Q: What is the target, and how does the starting design sit on it?

A: It is an ABC-type glycine betaine transport system substrate-binding domain-containing protein from Enterobacterales, possibly just one domain. Every structure and outcome here comes from a prediction model's assessment of the interface, with no lab measurement.

Q: The target sequence is: MRLTSRLLGLLSATLLFTASVHAAPLILATKSFTEQHILSALTVQYLQKKGFQVQPQTNIATVISRNAMINKQVDMTWEYTGTSLIIFNHIKERMTPEQSYETVKRLDAKHGLVWLKPADMNNTYAFAMQRKRAEDEHINTMTF

The starting nanobody, numbered sequentially rather than by an antibody scheme, is: EVQLVESGGGLVQAGGSLRLSCVASGITLSDYLMAWYRQPPGNERDWVATIEGDDITYADSVKGRFTVSRDNAKNTLYLQMNSLEPEDTATYYCWDARFNIWGQGTLVTVSS

Backbone model:
């Protein structure tokens, strides 16, 4: 039995595994309307420039996107703060855009979601991520 | 100025039908997420239906009786209500997700 030649083959296979250490792609849920597709394309370009792999999934309706993020099947999406406030958190009080964003950010944290607001956008539309994935990838700001 | 105005409410006998309209001004409806809610007398505002693009979902209590449609040429969201029951008595509101705005509501009263 030639044990020494098989050991050299195992060493070569070990070197090949170093290429597989990169993080899994970030899954971005994208709704079917044009604004979402534009934001998705900008988000993909931004995050790829930062060294992330991003996989957009198109035509994902709002309720499905929310559930998929809570269940860790999707990592991130663009969402209206009013949607999470009214539809998902059942808050019917009138609020300013800033109050809505801060309220949604606090309430959605209970579901393992984090909200990020780009500096150049108003508070009616923001970026939501699954918290564990945001922490693992060290994503805590979005700047376009 | 962005506004939503509901109309088409009124008094109807059980088993009857009504069509509610929500006319938007200052915005274009397009494919954005909108919803119908209703507030029965003395109760909380309840979800009725949601539309986003071609995806329409309904509360269990109204499935098969109510139909949502959107006419972008008229900038109007509709709620067709068939087989009305006294439990459908409420003020009906439309809502737009982009601006988190409500209409002023239209009262529907269903008599037995």
């Amino acid at each position: 039995m030639r044990l020494t030649s098989r050991l050299l083959g195992l060493l070569s296979a070990t070197l090949l595994f170093t290429a597989s250490v990169h993080a899994a792609p970030l899954i971005l849920a994208t709704k079917s309307f044009t604004e979402q597709h534009i934001l998705s394309a900008l988000t993909v370009q931004y995050l790829q420039k930062k060294g992330f792999q991003v996989q957009p999934q198109t035509n994902i309706a709002t309720v499905i996107s929310r559930n998929a993020m809570i269940n860790k099947q999707v990592d991130m999406t663009w969402e209206y703060t009013g949607t999470s406030l009214i539809i998902f958190n059942h808050i019917k009080e009138r609020m300013t855009p800033e109050q809505s964003y801060e309220t949604v950010k606090r309430l959605d944290a209970k579901h393992g979601l984090v909200w990020l607001k780009p500096a150049d956008m108003n508070n009616t539309y923001a970026f939501a991520m699954q918290r564990k994935r945001a922490e693992d990838e060290h994503i805590n700001t979005m700047t376009f | 100025e962005v506004q939503l105005v509901e109309s088409g409410g009124g008094l109807v006998q059980a088993g009857g039908s009504l069509r509610l309209s929500c006319v938007a001004s200052g915005i274009t409806l397009s494919d954005y997420l909108m919803a119908w809610y209703r507030q029965p007398p003395g109760n909380e505002r309840d979800w009725v239906a949601t539309i986003e693009g071609d995806d329409i979902t309904y509360a269990d209590s109204v499935k098969g009786r109510f139909t949502v449609s959107r006419d972008n040429a008229k900038n109007t969201l509709y709620l067709q209500m068939n087989s009305l029951e006294p439990e459908d008595t409420a003020t009906y509101y439309c809502w737009d997700a982009r601006f988190n705005i409500w209409g002023q509501g239209t009262l529907v009263t269903v008599s037995s």

Which parts meet?

A: The binder's CDR3 and framework residues Tyr37 and Trp102 cover the target helix bearing Ile86 and Ile87. CDR1 reaches target Phe33, Thr62 and Tyr80, while CDR2 meets Lys31 and Thr62.

Q: The first trial is Tyr32→Asn + Glu52→Thr. What do those binder residues touch?

A: Tyr32 rests against target Phe33 and Tyr80, while Glu52 contacts Lys31 and hydrogen-bonds to Thr62, including its backbone. The pair is predicted to weaken binding sharply, leaving no reliable pose. Losing either the ring or glutamate's reach could be responsible.

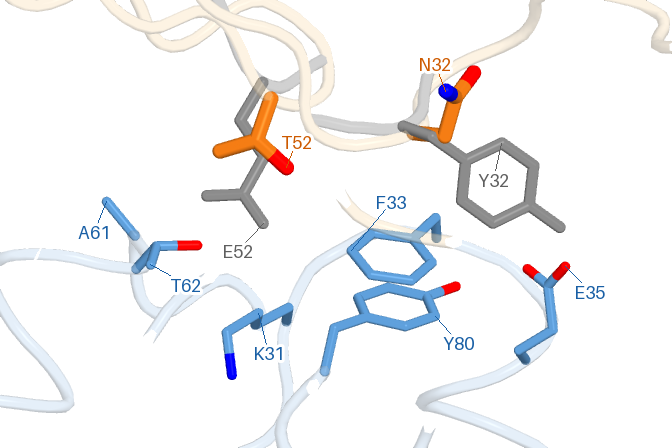
Tyr32→Asn + Glu52→Thr near target Phe33, Thr62 and Tyr80, with old side chains gray, new ones orange and target residues blue. Here and below, any dashes link polar atoms that lie close in one sampled model; the text counts only contacts that most of the models share.

Q: What about Asp55→Tyr in CDR2?

A: Asp55 only grazes target Ala61. The edit scores above the start and becomes the incumbent. Tyrosine packs against Ala61 and Ile64, a nonpolar patch that probably suits a ring better than a short, charged side chain.

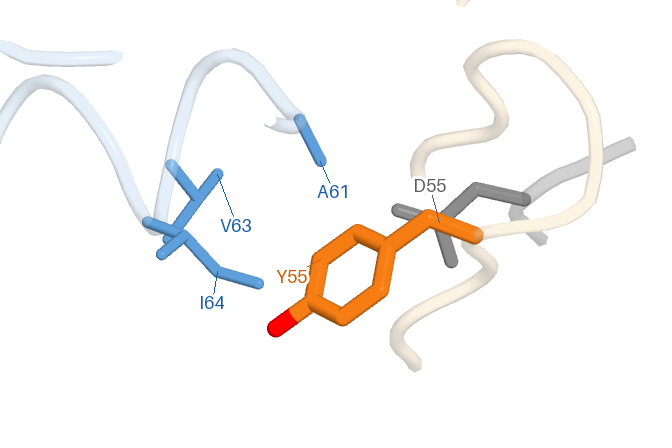
Asp55→Tyr beside target Ala61, Val63 and Ile64.

Q: And Asp31→Gly + Tyr55→Glu?

A: Asp31 in CDR1 brushes target Ser32 and Phe33, and Tyr55 covers Ala61 and Ile64. This trial scores below the incumbent. Gly31 skims Phe33 and Glu55 hardly reaches the patch, suggesting a cost from lost nonpolar packing, though the glycine may contribute.

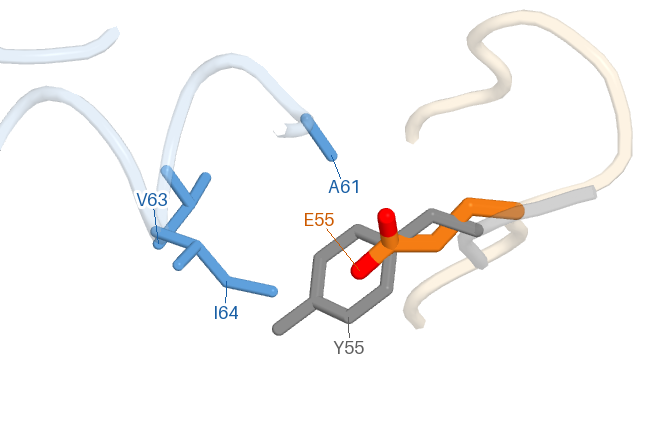
Tyr55→Glu beside target Ala61, Val63 and Ile64.

Q: How does Thr57→Glu + Trp95→Val fare?

A: Thr57 has no lasting contact, while Trp95 in CDR3 lies on target Gly82, Thr83, Ile86 and Ile87. The pair is predicted to stabilize the complex, and both edits carry forward. Val95 has no steady contact and Glu57 just grazes target Val63. However, binder Ala97 gains a backbone-to-backbone hydrogen bond with Thr83, Leu33 reaches Ile87 and Tyr55 adds Val63, although Asn100 leaves Gly82. Removing bulk may let the binder settle differently, but neither edit is tested alone.

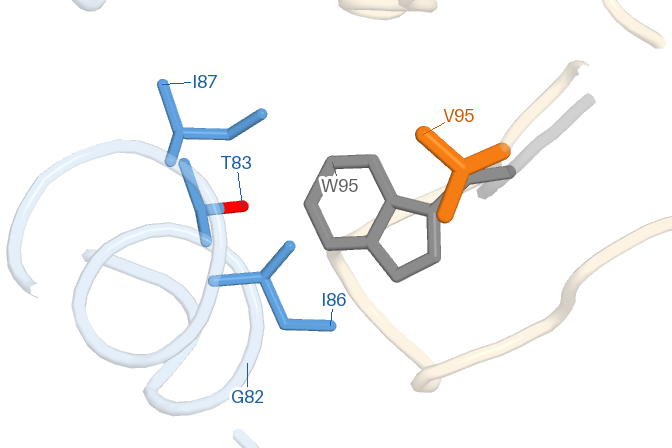
Trp95→Val against target Gly82, Thr83, Ile86 and Ile87.

Q: What does Ile56→Leu do?

A: Ile56 in CDR2 has no steady target contact. The edit scores about level with the incumbent and is not kept. Leucine makes no lasting contact either, so this conservative swap probably leaves the interface alone.

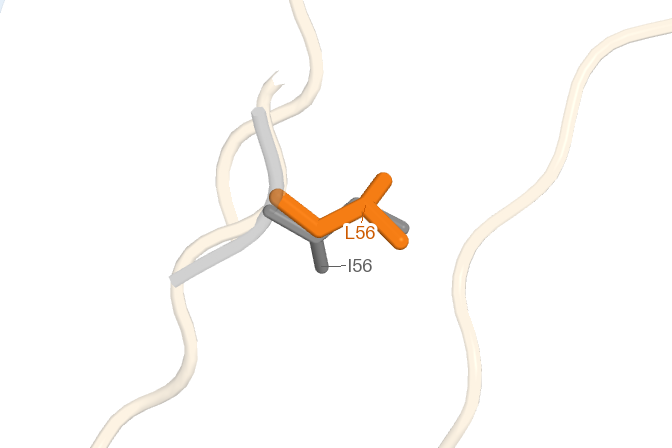
Ile56→Leu, with no target residue close enough to draw.

Q: What happens with Asp31→Ser + Tyr55→Ala?

A: Asp31 brushes target Ser32, and Tyr55 spans Ala61, Val63 and Ile64. The pair is predicted to weaken binding. Ser31 skims target Phe33 and Ala55 only grazes Ala61, while the binder loses Ala97's backbone bond and Trp102's contact with Ile86. A methyl group is probably too small for the patch, though the serine's share is unknown.

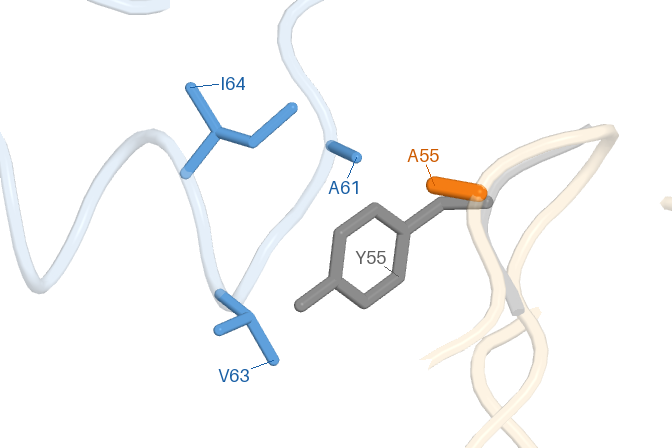
Tyr55→Ala beside target Ala61, Val63 and Ile64.

Q: And Tyr55→Trp + Arg98→Lys?

A: Tyr55 covers that same patch, and Arg98 in CDR3 leans on target Tyr80. This scores far below the incumbent. Trp55 keeps Ala61 and Ile64 but misses Val63, and Lys98 still meets Tyr80. Nearby contacts shuffle, with binder Phe99 leaving Tyr80 and Ala97 trading Ile86 for packing on Thr83. Tryptophan may fit poorly, or lysine may lack the flat guanidinium group that suits an aromatic partner.

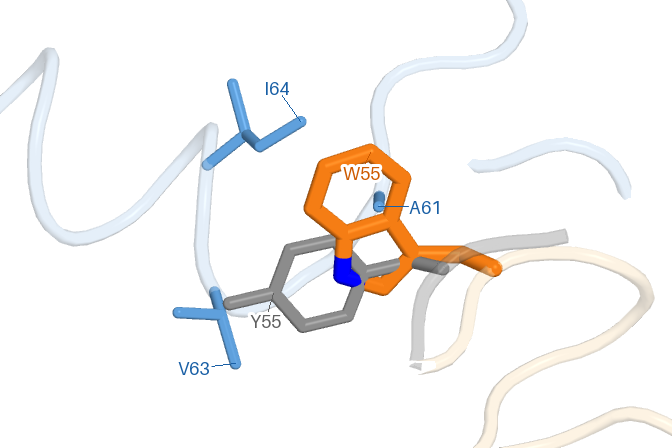
Tyr55→Trp beside target Ala61, Val63 and Ile64.

Q: What about Ser30→Gly + Asp54→Ser?

A: Neither binder residue has a steady contact. The pair is predicted to strengthen binding and joins the incumbent. The replacements make no steady contacts either, but Glu52 now packs against target Phe33. A shift in the CDR1 or CDR2 loop is plausible, though the contacts do not establish a cause.

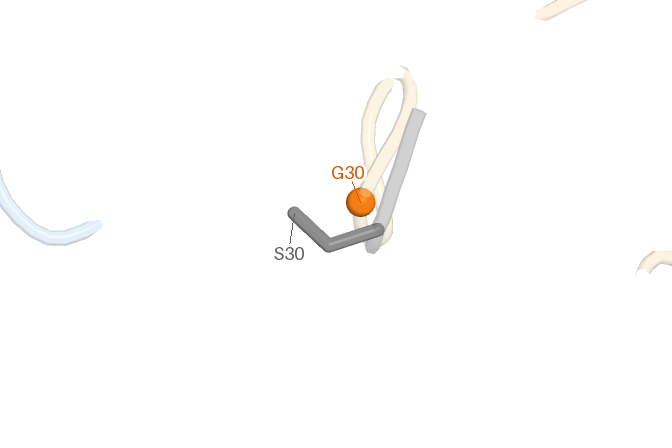
Ser30→Gly, with no target residue close enough to draw.

Q: How does Arg98→Asp fare?

A: Arg98 lies against target Tyr80. The edit is predicted to destabilize the complex severely. Asp98 keeps that contact and hydrogen-bonds to Thr83, but brings its negative charge close to target Glu79. Binder Tyr32, Glu52 and Trp102 also lose packing on Glu35, Phe33 and Lys92, respectively. Repulsion probably adds to the cost of losing arginine.

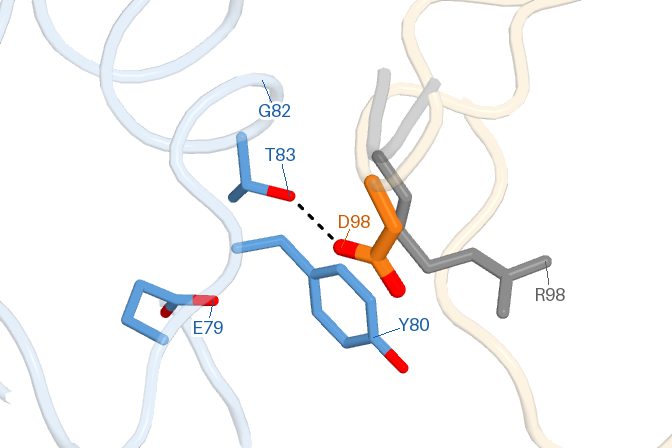
Arg98→Asp among target Glu79, Tyr80, Gly82 and Thr83.

Q: And Tyr55→Phe + Ala97→Leu?

A: Tyr55 spans its patch, while Ala97 bonds to target Thr83's backbone and nestles against Ile86 and Ile87. The trial scores far below the incumbent. Phe55 misses Val63. Leu97 keeps alanine's contacts and adds more with Thr83, but binder Leu33 shifts from Ile87 to Thr83, and Glu52 leaves Phe33. Leucine may crowd the helix, or tyrosine's hydroxyl may matter.

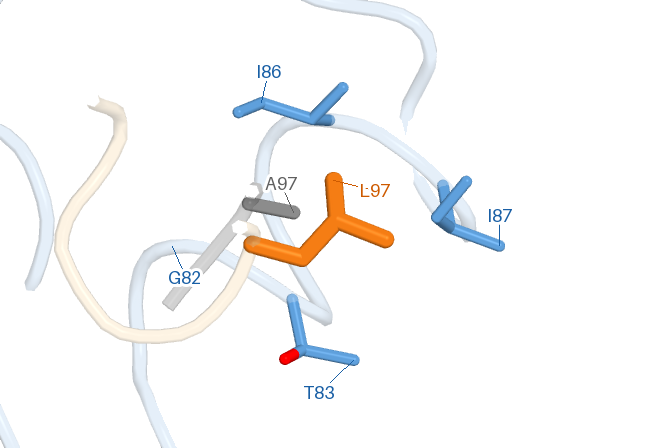
Ala97→Leu against target Gly82, Thr83, Ile86 and Ile87.

Q: What does Glu52→Tyr + Asn100→Val do?

A: Glu52 contacts target Phe33 and Ala61 and hydrogen-bonds to Thr62, while Asn100 touches Ile86. The pair is predicted to weaken binding drastically, and no dependable pose emerges. Both trials replacing Glu52 end this way, suggesting its carboxylate anchors the binder, though each includes another edit.

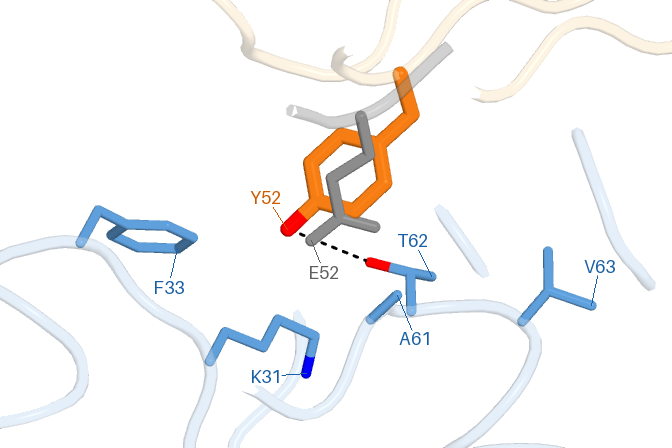
Glu52→Tyr near target Phe33, Ala61 and Thr62.

Q: What about Tyr55→Ile + Arg98→Ser?

A: Tyr55 covers target Ala61, Val63 and Ile64, and Arg98 meets Tyr80. This scores far below the incumbent. Ile55 only brushes Ala61, while Ser98 still touches Tyr80. Binder Glu44 gains a salt bridge to target Lys92, but Tyr32, Glu52 and Trp102 each lose packing. Both replacements may be too short, even though isoleucine is nonpolar.

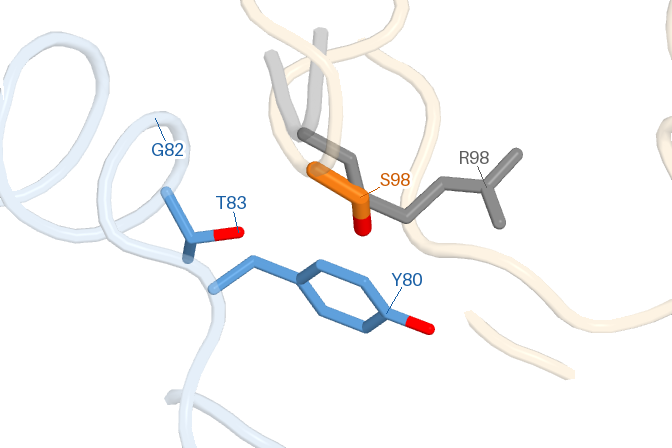
Arg98→Ser near target Tyr80, Gly82 and Thr83.

Q: And Arg98→Ile on its own?

A: Arginine's partner is again target Tyr80. The edit is predicted to destabilize the complex greatly. Ile98 keeps that contact and binder Asp31 gains Phe33, but Ala97's backbone bond disappears, as does Phe99's packing on Tyr80 and Trp102's on Lys92. Touching Tyr80 seems insufficient, since all four replacements do so. Arginine's combination of reach, flat tip and positive charge near target Glu79 may be what counts.

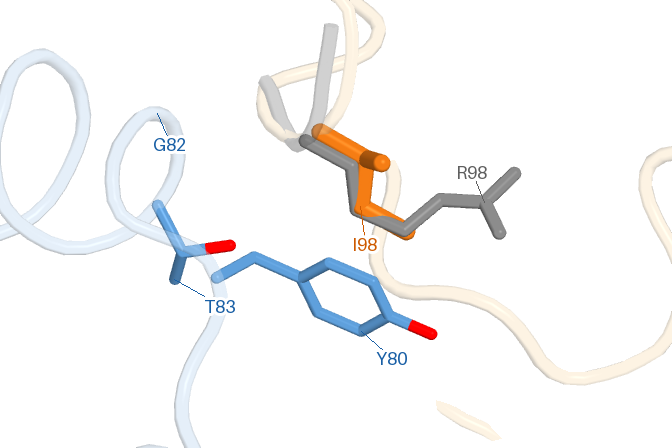
Arg98→Ile near target Tyr80, Gly82 and Thr83.

Q: How does Tyr55→Ser + Phe99→Met fare?

A: Tyr55 lies across its patch, and Phe99 in CDR3 rests on target Tyr80. The pair is predicted to weaken binding substantially. Ser55 merely grazes Ala61, Met99 finds no steady partner, and binder Ala97's backbone bond is lost. Giving up either ring's packing could explain the drop.

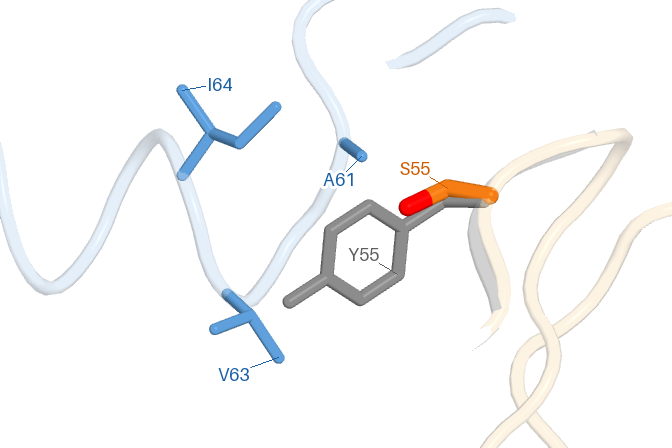
Tyr55→Ser beside target Ala61, Val63 and Ile64.

Q: What happens with Tyr32→Asp + Leu33→Met?

A: Tyr32 packs against target Phe33 and Glu35, hydrogen-bonding to the latter, while Leu33 bridges Thr62 and Ile87. This scores far below the incumbent. Asp32 hardly touches Phe33 and loses Glu35, and Met33 keeps only Thr62. Binder Arg45 gains a backbone hydrogen bond to Lys92, but Trp102 leaves that residue. Aspartate probably suits this aromatic, acidic spot poorly, though methionine may share the cost.

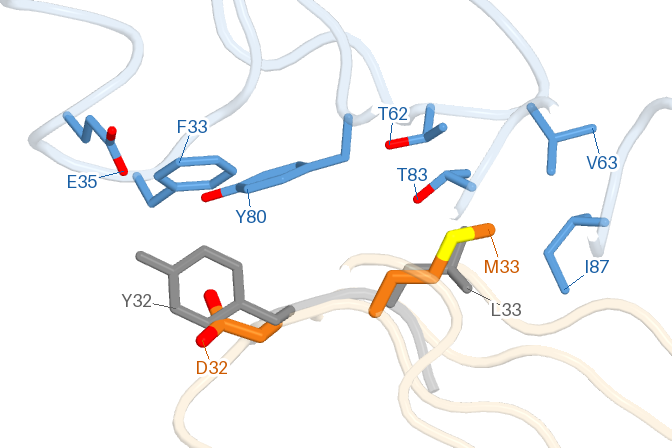
Tyr32→Asp + Leu33→Met near target Phe33, Glu35, Thr62 and Ile87.

Q: Which design comes out best overall?

A: The one carrying Ser30→Gly + Asp54→Ser + Asp55→Tyr + Thr57→Glu + Trp95→Val. It scores far above the start, with a confidently predicted interface.

Its sequence is: EVQLVESGGGLVQAGGSLRLSCVASGITLGDYLMAWYRQPPGNERDWVATIEGSYIEYADSVKGRFTVSRDNAKNTLYLQMNSLEPEDTATYYCVDARFNIWGQGTLVTVSS

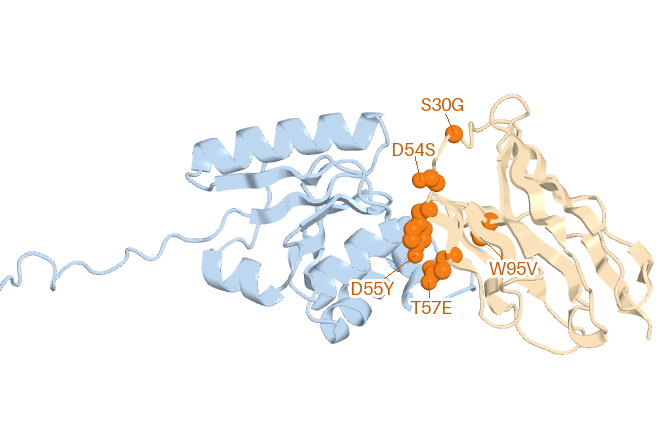
The whole final complex, target pale blue and binder pale orange, with side chains that differ from the start as orange spheres.

Q: What does this target want from a binder?

A: The predictions favor tyrosine at binder position 55, over target Ala61, Val63 and Ile64, and arginine at 98, against Tyr80. Both preferences have support from single edits. Paired edits suggest keeping Glu52 to hydrogen-bond with Thr62, Tyr32 for Phe33 and Glu35, Leu33 between Thr62 and Ile87, and Phe99 on Tyr80. They also point to modest side chains at 95 and 97, with Ala97's backbone bonding to Thr83. Binder Tyr37 and Trp102, never varied, add aromatic cover over the target's Ile86 helix.

The predictions disfavor negative charge near target Glu79 or Glu35, small or acidic residues at binder position 55, and probably bulk against the Thr83 helix. A new hydrogen bond or salt bridge does not appear to compensate when the surrounding packing is lost.